# Shaping a nanobody against a phage head-closure protein

The target is a head-closure protein from an unclassified member of the Caudoviricetes: MQTYFEDYQDARETLKEDGFSVKLIKKGLPGGGYDENGDIQAAEPDVDFTGYGITTGFSSWHLKEGVAQAGDVKLIFAPEVMSDEYIIFYNQLRNGGDRMHAEVDGELWRVVMGEEVKPTSTQIIAKLHLRR

The binder starts as this nanobody: QVQLVESGGGVVQPGRSLRLSCAASGFDFDVFYMGWYRQAPGKQRELVARIYSSGGKTNYADSVKGRFTISRDNSKNTMYLQMNSLKPEDTAVYYCAALSETDDRPLEKYWGQGTQVTVSS

Predicted starting complex, target first:
């Protein structure tokens, strides 16, 4: 019986072969502001993780129910390297917001939301709702 | 139960056209990442064309660019490959494939049975 980590490895290789390069991005913060103590804050760089993915659509039922908008896609993503740092990053990214993006084959998307990634289950592979 | 069924293959002369169809059933309508692959005798199976679920983004092997067009009709759960200006080197068994997540595995690839395309004088 195959482990979930072996399932991740198989999925990553499939996505690498058949899918596209993907970069998940948490946009950094500009420098020059002040913290609560009045000290100058340094700029925060973007944090990203690269890997591979494919995009799928939302069903007509999801569109009718207002769960997704026309043009939205679902990204199925595996990181190049599975790590604790990636899992922490992803589980922040999947909440969405102005700083959370995915670059899919050179096209930038906003993260609306995503499912939790759990390395000990079939939820080891990322699934993100993306919007332009 | 996922099923992919190809049709539209045949024997044609060089320069002619064929249109392949892939009828899909047993999974959620219009949400799959799909593609066409082909395998010539004695060769490994290769990607021909792929299409995102929405019918937006497409990708083609260099050997078929400008001659083949992939499309899908989500109302019929069917993917198509329009093959124009056929050449003898296009002779192969053509397969449709779909990528989907399942309850048991994070990602699974499904194949059709294939349809033969033969281009000869």
């Amino acid at each position: 019986m195959q482990t979930y980590f072996e399932d991740y490895q198989d999925a990553r290789e499939t996505l690498k072969e058949d899918g596209f390069s993907v970069k998940l991005i948490k946009k950094g913060l500009p420098g020059g502001g002040y913290d609560e103590n009045g000290d100058i804050q340094a700029a925060e760089p973007d944090v990203d993780f690269t890997g591979y993915g494919i995009t799928t659509g939302f069903s007509s039922w999801h569109l009718k129910e207002g769960v997704a908008q026309a043009g939205d896609v679902k990204l199925i993503f595996a990181p190049e390297v599975m790590s604790d740092e990636y899992i922490i990053f992803y589980n922040q990214l999947r909440n969405g917001g102005d700083r959370m993006h995915a670059e899919v084959d050179g096209e930038l998307w906003r993260v609306v939301m995503g499912e939790e990634v759990k390395p000990t289950s079939t939820q080891i592979i990322a699934k993100l709702h993306l919007r332009r | 139960q996922v099923q992919l069924v190809e049709s539209g293959g045949g024997v044609v002369q060089p320069g002619r056209s064929l249109r392949l169809s892939c009828a899909a059933s047993g999974f959620d309508f219009d949400v799959f990442y799909m593609g066409w692959y082909r395998q010539a005798p004695g060769k490994q199976r290769e990607l021909v064309a792929r299409i995102y679920s929405s019918g937006g983004k497409t990708n083609y092997a260099d050997s078929v660019k400008g001659r083949f067009t992939i499309s899908r009709d989500n109302s019929k759960n069917t993917m198509y490959l329009q093959m124009n200006s056929l050449k003898p080197e296009d002779t192969a068994v053509y397969y449709c494939a779909a990528l989907s997540e399942t309850d048991d595995r994070p990602l699974e690839k499904y194949w059709g049975q294939g349809t033969q395309v033969t281009v000869s004088s």

The site combines a target helix carrying acidic Asp7, Asp10 and Asp18 with strands that present hydrophobic Phe20, Ile54 and Ile76 and basic Lys74 and Lys127. The nanobody meets it mainly through its three binding loops, CDR1, CDR2 and CDR3. Numbering is sequential along each chain and follows no antibody scheme.

All structures and binding effects here are computed, not measured. Each mutant is built on, and compared with, the best design so far, called the baseline.

## 1. E101D and D104P

In CDR3, Glu101 forms salt bridges with target Lys74 and Lys127, while Asp104 grazes target Asp7 and Thr122. The mutant is predicted to outperform the starting design by a wide margin and becomes the baseline.

The shorter Asp101 keeps the bridge to Lys127, and the backbone of Pro104 hydrogen-bonds to Thr122. The whole binder shifts, giving up some hydrogen bonding to target Asp18 but settling its Phe32 against target Ile54, Thr55 and Ile76. That packing may explain the gain, though neither substitution can be credited alone.

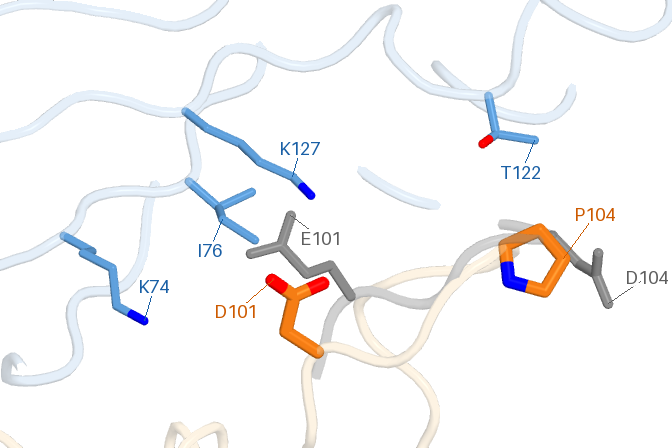
E101D and D104P near target Lys74, Thr122 and Lys127, with old side chains gray, new ones orange and target residues blue. The close-ups each come from a single predicted structure, whose polar contacts are dashed; only those that persist from model to model count as bonds in the text.

## 2. V31Q and F32H

In CDR1, Val31 makes a backbone hydrogen bond to target Thr56, and Phe32 lies across target Ile54, Thr55, Thr56 and Ile76. The modelled complex holds together far less tightly than the baseline.

Gln31 rests against target Ser59, and His32 finds no lasting partner. A polar imidazole probably suits the isoleucine patch poorly, although Gln31 may share the blame.

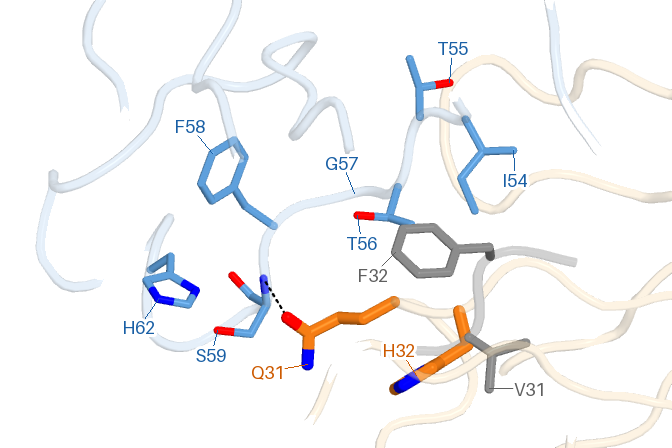
V31Q and F32H beside the target stretch from Ile54 to Ser59.

## 3. D30E and Y33R

Also in CDR1, Asp30 pairs with target Lys74, while Tyr33 leans on target Asp18 and hydrogen-bonds to it. Under these substitutions, predicted affinity drops sharply.

No reliable binding arrangement emerges, so there are no new contacts to read. Arginine could in principle pair with Asp18, but it may be a poor stand-in for a rigid ring. The effect of Glu30 cannot be separated out.

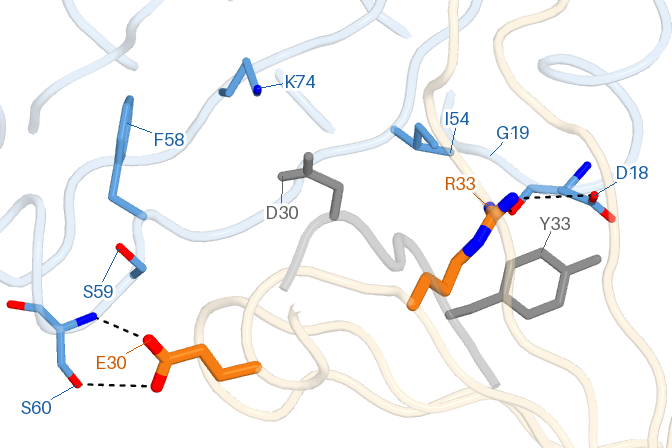
D30E and Y33R with target Asp18, Ile54 and Lys74.

## 4. Y52L

Tyr52 in CDR2 sits against target Phe20 and Ile54 and hydrogen-bonds to the backbone of target Asp18. Applied to the baseline, Y52L is predicted to strongly disfavor binding.

Leu52 keeps only the Phe20 contact. The binder's Arg50 picks up a bond to the Asp18 backbone, evidently without making up the loss. This position seems to need tyrosine's reach, ring or hydroxyl, beyond simple hydrophobicity.

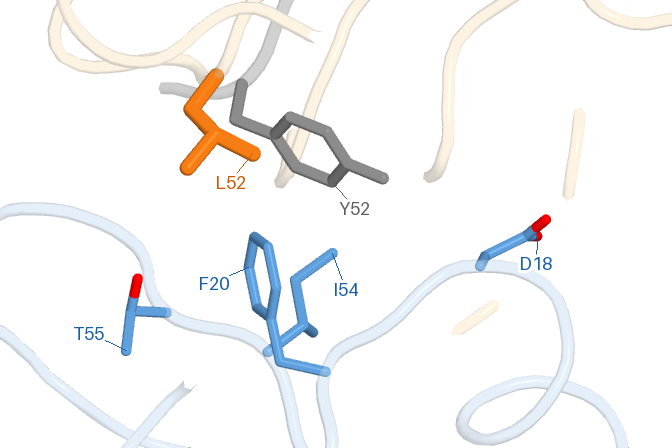
Y52L among target Asp18, Phe20 and Ile54.

## 5. Y33Q and D103Y

Tyr33 engages target Asp18, whereas Asp103 in CDR3 only brushes target Lys127. This mutant is expected to bind much worse than the baseline.

It cannot be placed on the target with confidence. Glutamine can hydrogen-bond but lacks tyrosine's flat packing surface, and a bulky Tyr103 might disturb CDR3. Either could be responsible.

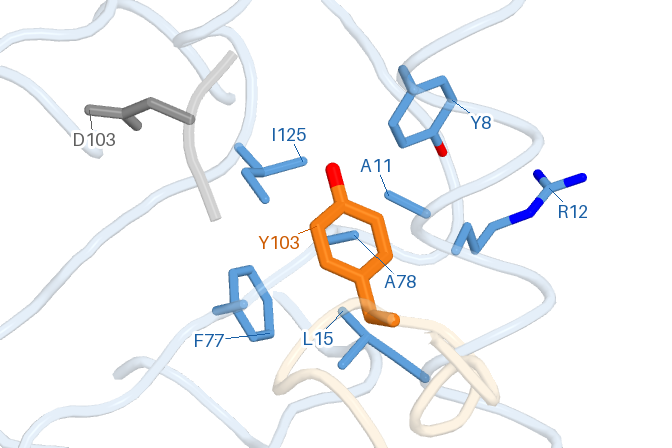
D103Y laid onto the earlier design's pose, near target Tyr8, Ala11, Leu15 and Ile125.

## 6. F32Y and S53P

Phe32 covers the target's Ile54 and Ile76 patch, and Ser53 in CDR2 lightly touches target Thr56. In the predictions, the mutant behaves as a severely compromised binder.

Its position on the target is uncertain, so contacts offer no explanation. Proline may distort the backbone beside the binder's Tyr52, or the added hydroxyl at position 32 may play a part.

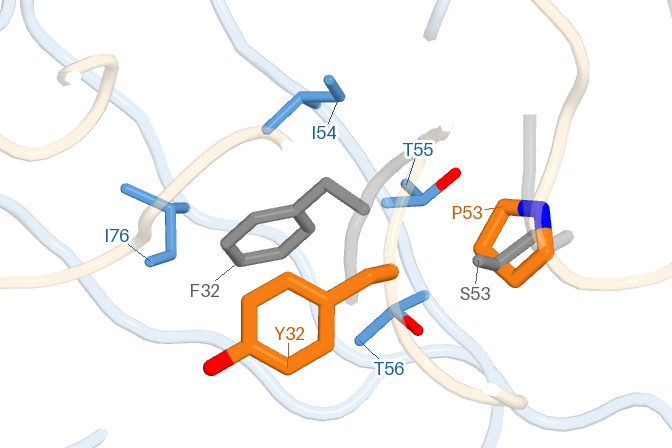
F32Y and S53P laid onto the earlier design's pose, with target Ile54, Thr56 and Ile76.

## 7. Y33R and S53N

These substitutions replace Tyr33, a partner of target Asp18, and Ser53, at the edge of target Thr56. The mutant is predicted to fall far short of the baseline.

Again no dependable complex forms in the model. Every mutant lacking Tyr33 has fared badly, which suggests the tyrosine matters, though each carries a second substitution.

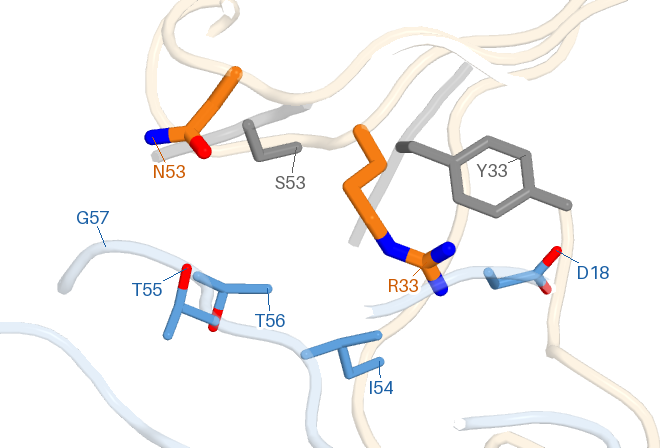
Y33R and S53N with target Asp18, Ile54 and Thr56.

## 8. Y52S and D101Y

Tyr52 contacts target Asp18, Phe20 and Ile54, and Asp101 pairs with target Lys127. The computed complex is much weaker than the baseline.

The binder has no well-defined placement. Losing an aromatic ring in CDR2 and a complementary charge in CDR3 could each plausibly hurt.

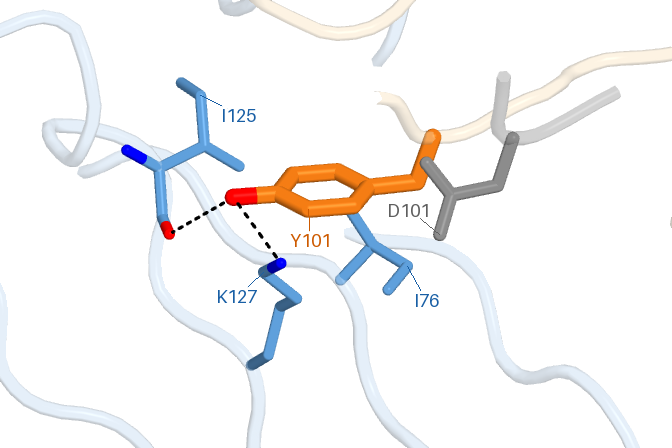
D101Y near target Ile76, Ile125 and Lys127.

## 9. F29R

Phe29 in CDR1 makes no consistent contact with the target. Under F29R, predicted affinity goes up, and this mutant becomes the baseline.

Arg29 has no steady partner either, so the contacts do not explain the gain. An indirect effect on the shape of CDR1 is one possibility.

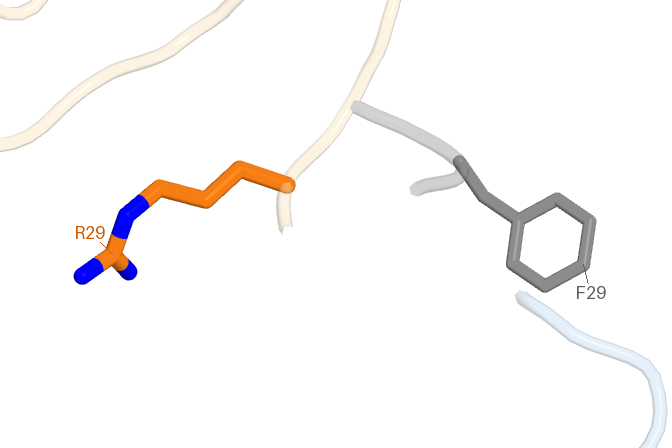
F29R, with the old binder laid onto the new pose and no target residue close enough to draw.

## 10. S54V

Ser54 in CDR2 hydrogen-bonds to the backbone and side chain of target Thr55 and rests on target Thr56. S54V is predicted to be roughly neutral for binding, so the baseline keeps serine.

Val54 loses the hydrogen bonds but nestles against target Thr55, Thr56 and Val73. The added nonpolar contact appears to repay the polar loss.

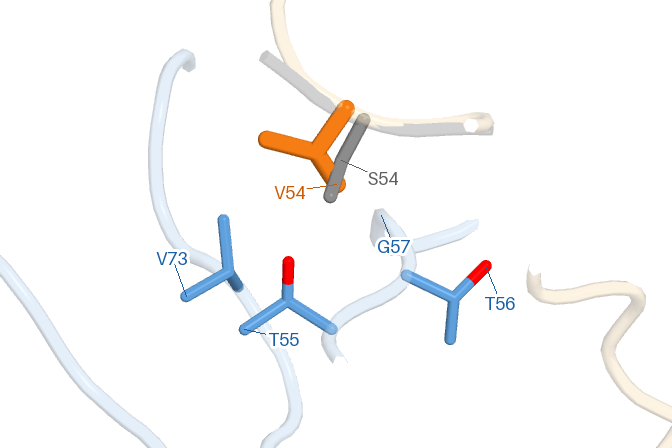
S54V against target Thr55, Thr56 and Val73.

## 11. T58I

Thr58 in CDR2 has no stable contact with the target. The mutant is expected to bind about as well as the baseline and is not carried forward.

Ile58 likewise stays out of the interface, which probably explains the indifference. The binder's Leu107 loses touch with target Thr14 at no apparent cost.

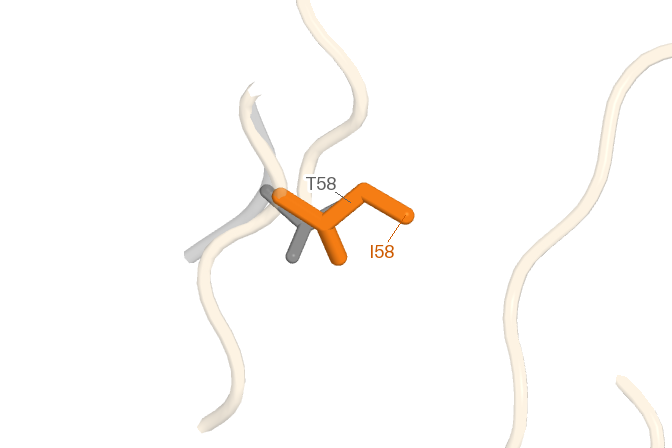
T58I, with no target residue near enough to show.

## 12. R105K and K109Y

In CDR3, Arg105 and Lys109 form salt bridges to the target helix, at Asp10 and Asp18 respectively. The mutant is modelled as a weaker binder than the baseline.

Lys105 fails to hold Asp10. Tyr109 lies against target Thr14 and Asp18, replacing a charge pair with a hydrogen bond to Asp18. The acidic helix seems to prefer salt bridges, though the cost cannot be assigned to either position.

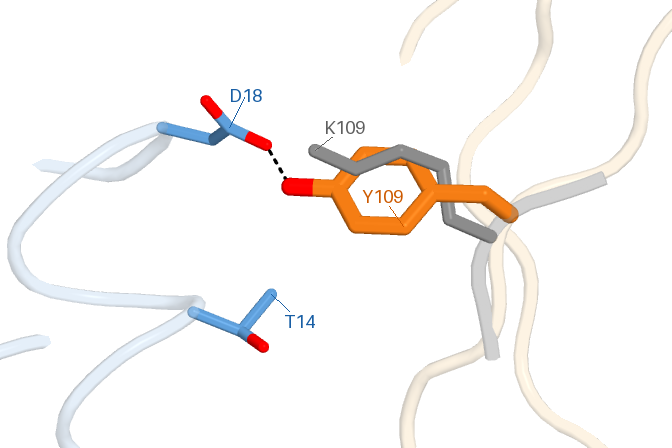
K109Y beside target Thr14 and Asp18.

## 13. K57R and P106F

Lys57 in CDR2 touches target Phe20 and pairs with target Asp105, while Pro106 in CDR3 rests on target Ile125. The mutant is predicted to perform like the baseline, which stays in place.

Arg57 preserves the lysine's interactions. Phe106 contacts target Asp7 instead of Ile125, and the binder's Leu107 loses target Ala11. Keeping the charge while trading packing partners may leave the balance even.

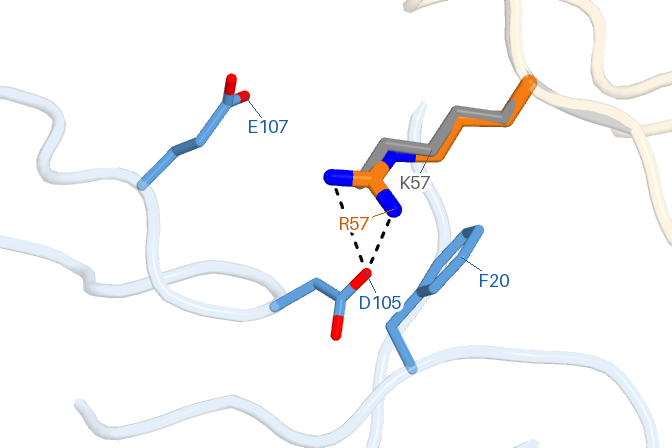
K57R with target Phe20, Asp105 and Glu107.

## 14. R50K and S54G

Arg50 in CDR2 presses against target Asp18 in a salt bridge, and Ser54 bonds to target Thr55. The predicted complex is far less tight than the baseline.

Lys50 retains the bridge and bonds to the Asp18 backbone, but loses arginine's packing. Gly54 merely skims the target, and the binder's Phe32 and Leu107 also shed contacts. Unlike valine, glycine offers nothing in exchange for serine's hydrogen bonds. That is a plausible cause, although R50K may contribute.

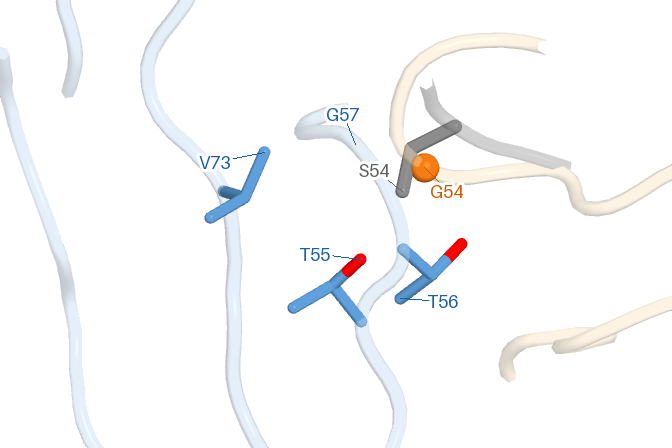
S54G near target Thr55, Thr56 and Gly57.

## 15. S54K

Here only Ser54 changes, the hydrogen-bonding partner of target Thr55. Under S54K, computed affinity goes down.

Lys54 lies along target Thr56 and Val73 but no longer engages Thr55. Serine and valine each do, so a compact side chain that reaches Thr55 seems to fit best.

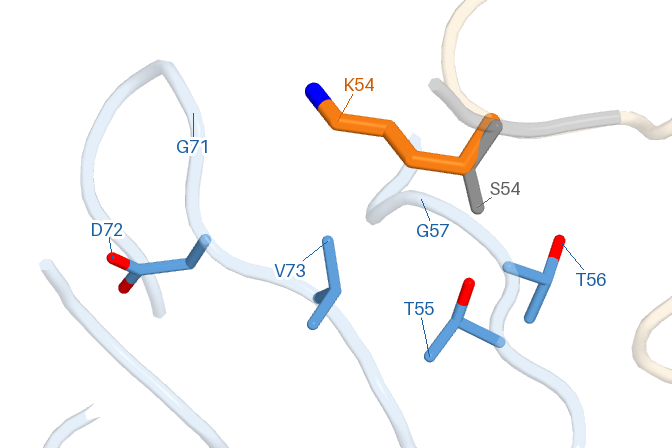
S54K with target Thr55, Thr56, Asp72 and Val73.

## 16. F32Y and P104D

Phe32 spans target Ile54 to Thr56 and Ile76, while Pro104 only grazes target Thr122 in the current baseline. Together the substitutions are predicted to leave binding about unchanged, and neither is kept.

Tyr32 holds the patch apart from Thr55, Asp104 brushes target Asp7 and Thr122, and the binder's Tyr33 gains contact with target Ile54. This tolerance points toward S53P as the trouble in mutant 6. It also hints that Pro104 is dispensable, unless the two changes offset each other.

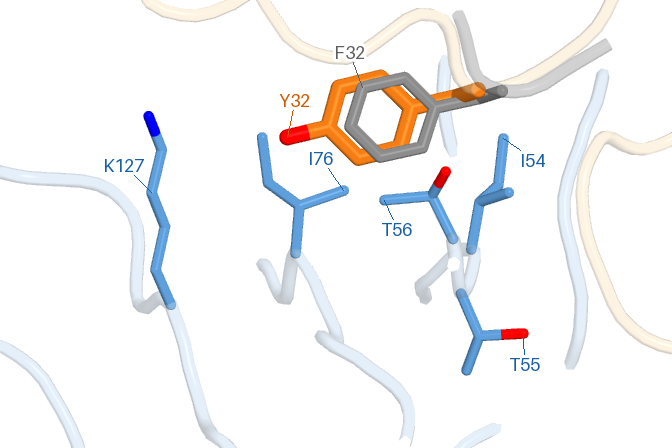
F32Y over target Ile54, Thr56 and Ile76.

## 17. F32M

This substitution swaps the Phe32 ring, seated on the same target patch, for a flexible nonpolar chain. The mutant is expected to bind about equally well, so the baseline stands.

Met32 still covers target Ile54, Thr56 and Ile76, although the binder's Val31 loses its backbone bond to Thr56. Hydrophobic bulk appears to matter more here than aromaticity.

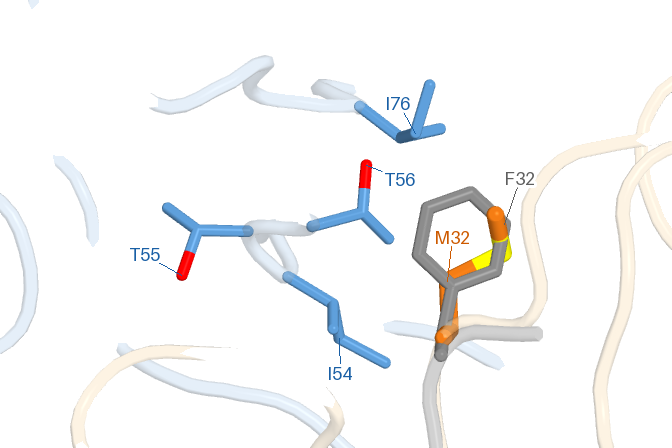
F32M beside target Ile54, Thr55, Thr56 and Ile76.

## What this target wants

The best design is mutant 9, which carries F29R, E101D and D104P and is predicted to bind far better than the start: QVQLVESGGGVVQPGRSLRLSCAASGFDRDVFYMGWYRQAPGKQRELVARIYSSGGKTNYADSVKGRFTISRDNSKNTMYLQMNSLKPEDTAVYYCAALSDTDPRPLEKYWGQGTQVTVSS

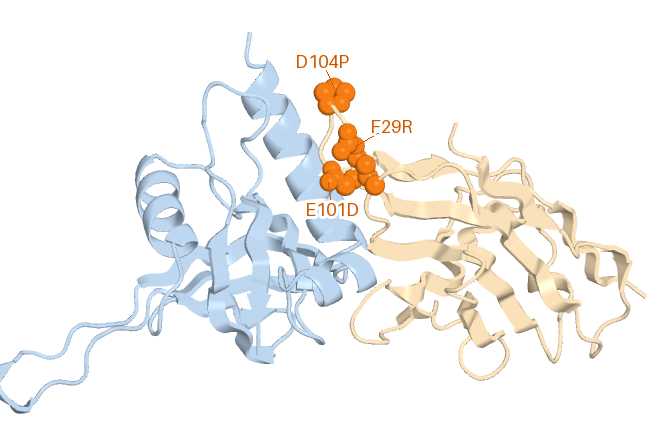
The final complex, with the target pale blue, the binder pale orange and side chains that differ from the start as orange spheres.

The predictions favor a sizeable, mostly nonpolar side chain at binder position 32, covering target Ile54 and Ile76. Phenylalanine or methionine serves, and probably tyrosine. They also favor Tyr52 and, less directly, Tyr33, which combine ring packing with hydrogen bonds to target Asp18. Binder position 54 suits serine or valine, compact residues that engage target Thr55.

Around this core, the favored designs match charges. The binder's Arg50 and Lys109 meet target Asp18, its Arg105 meets target Asp10, and lysine or arginine at 57 meets target Asp105. The binder's Asp30 and Asp101 answer target Lys74 and Lys127, while its Leu107, never varied here, lies against the target helix. Arginine is preferred to phenylalanine at binder position 29, for reasons the contacts do not reveal.

The predictions argue against leucine at binder position 52 and lysine at 54. On the less certain evidence of paired substitutions, they also discourage histidine at 32, replacing Tyr33, proline at 53, glycine at 54 and giving up the CDR3 salt bridges to the acidic helix.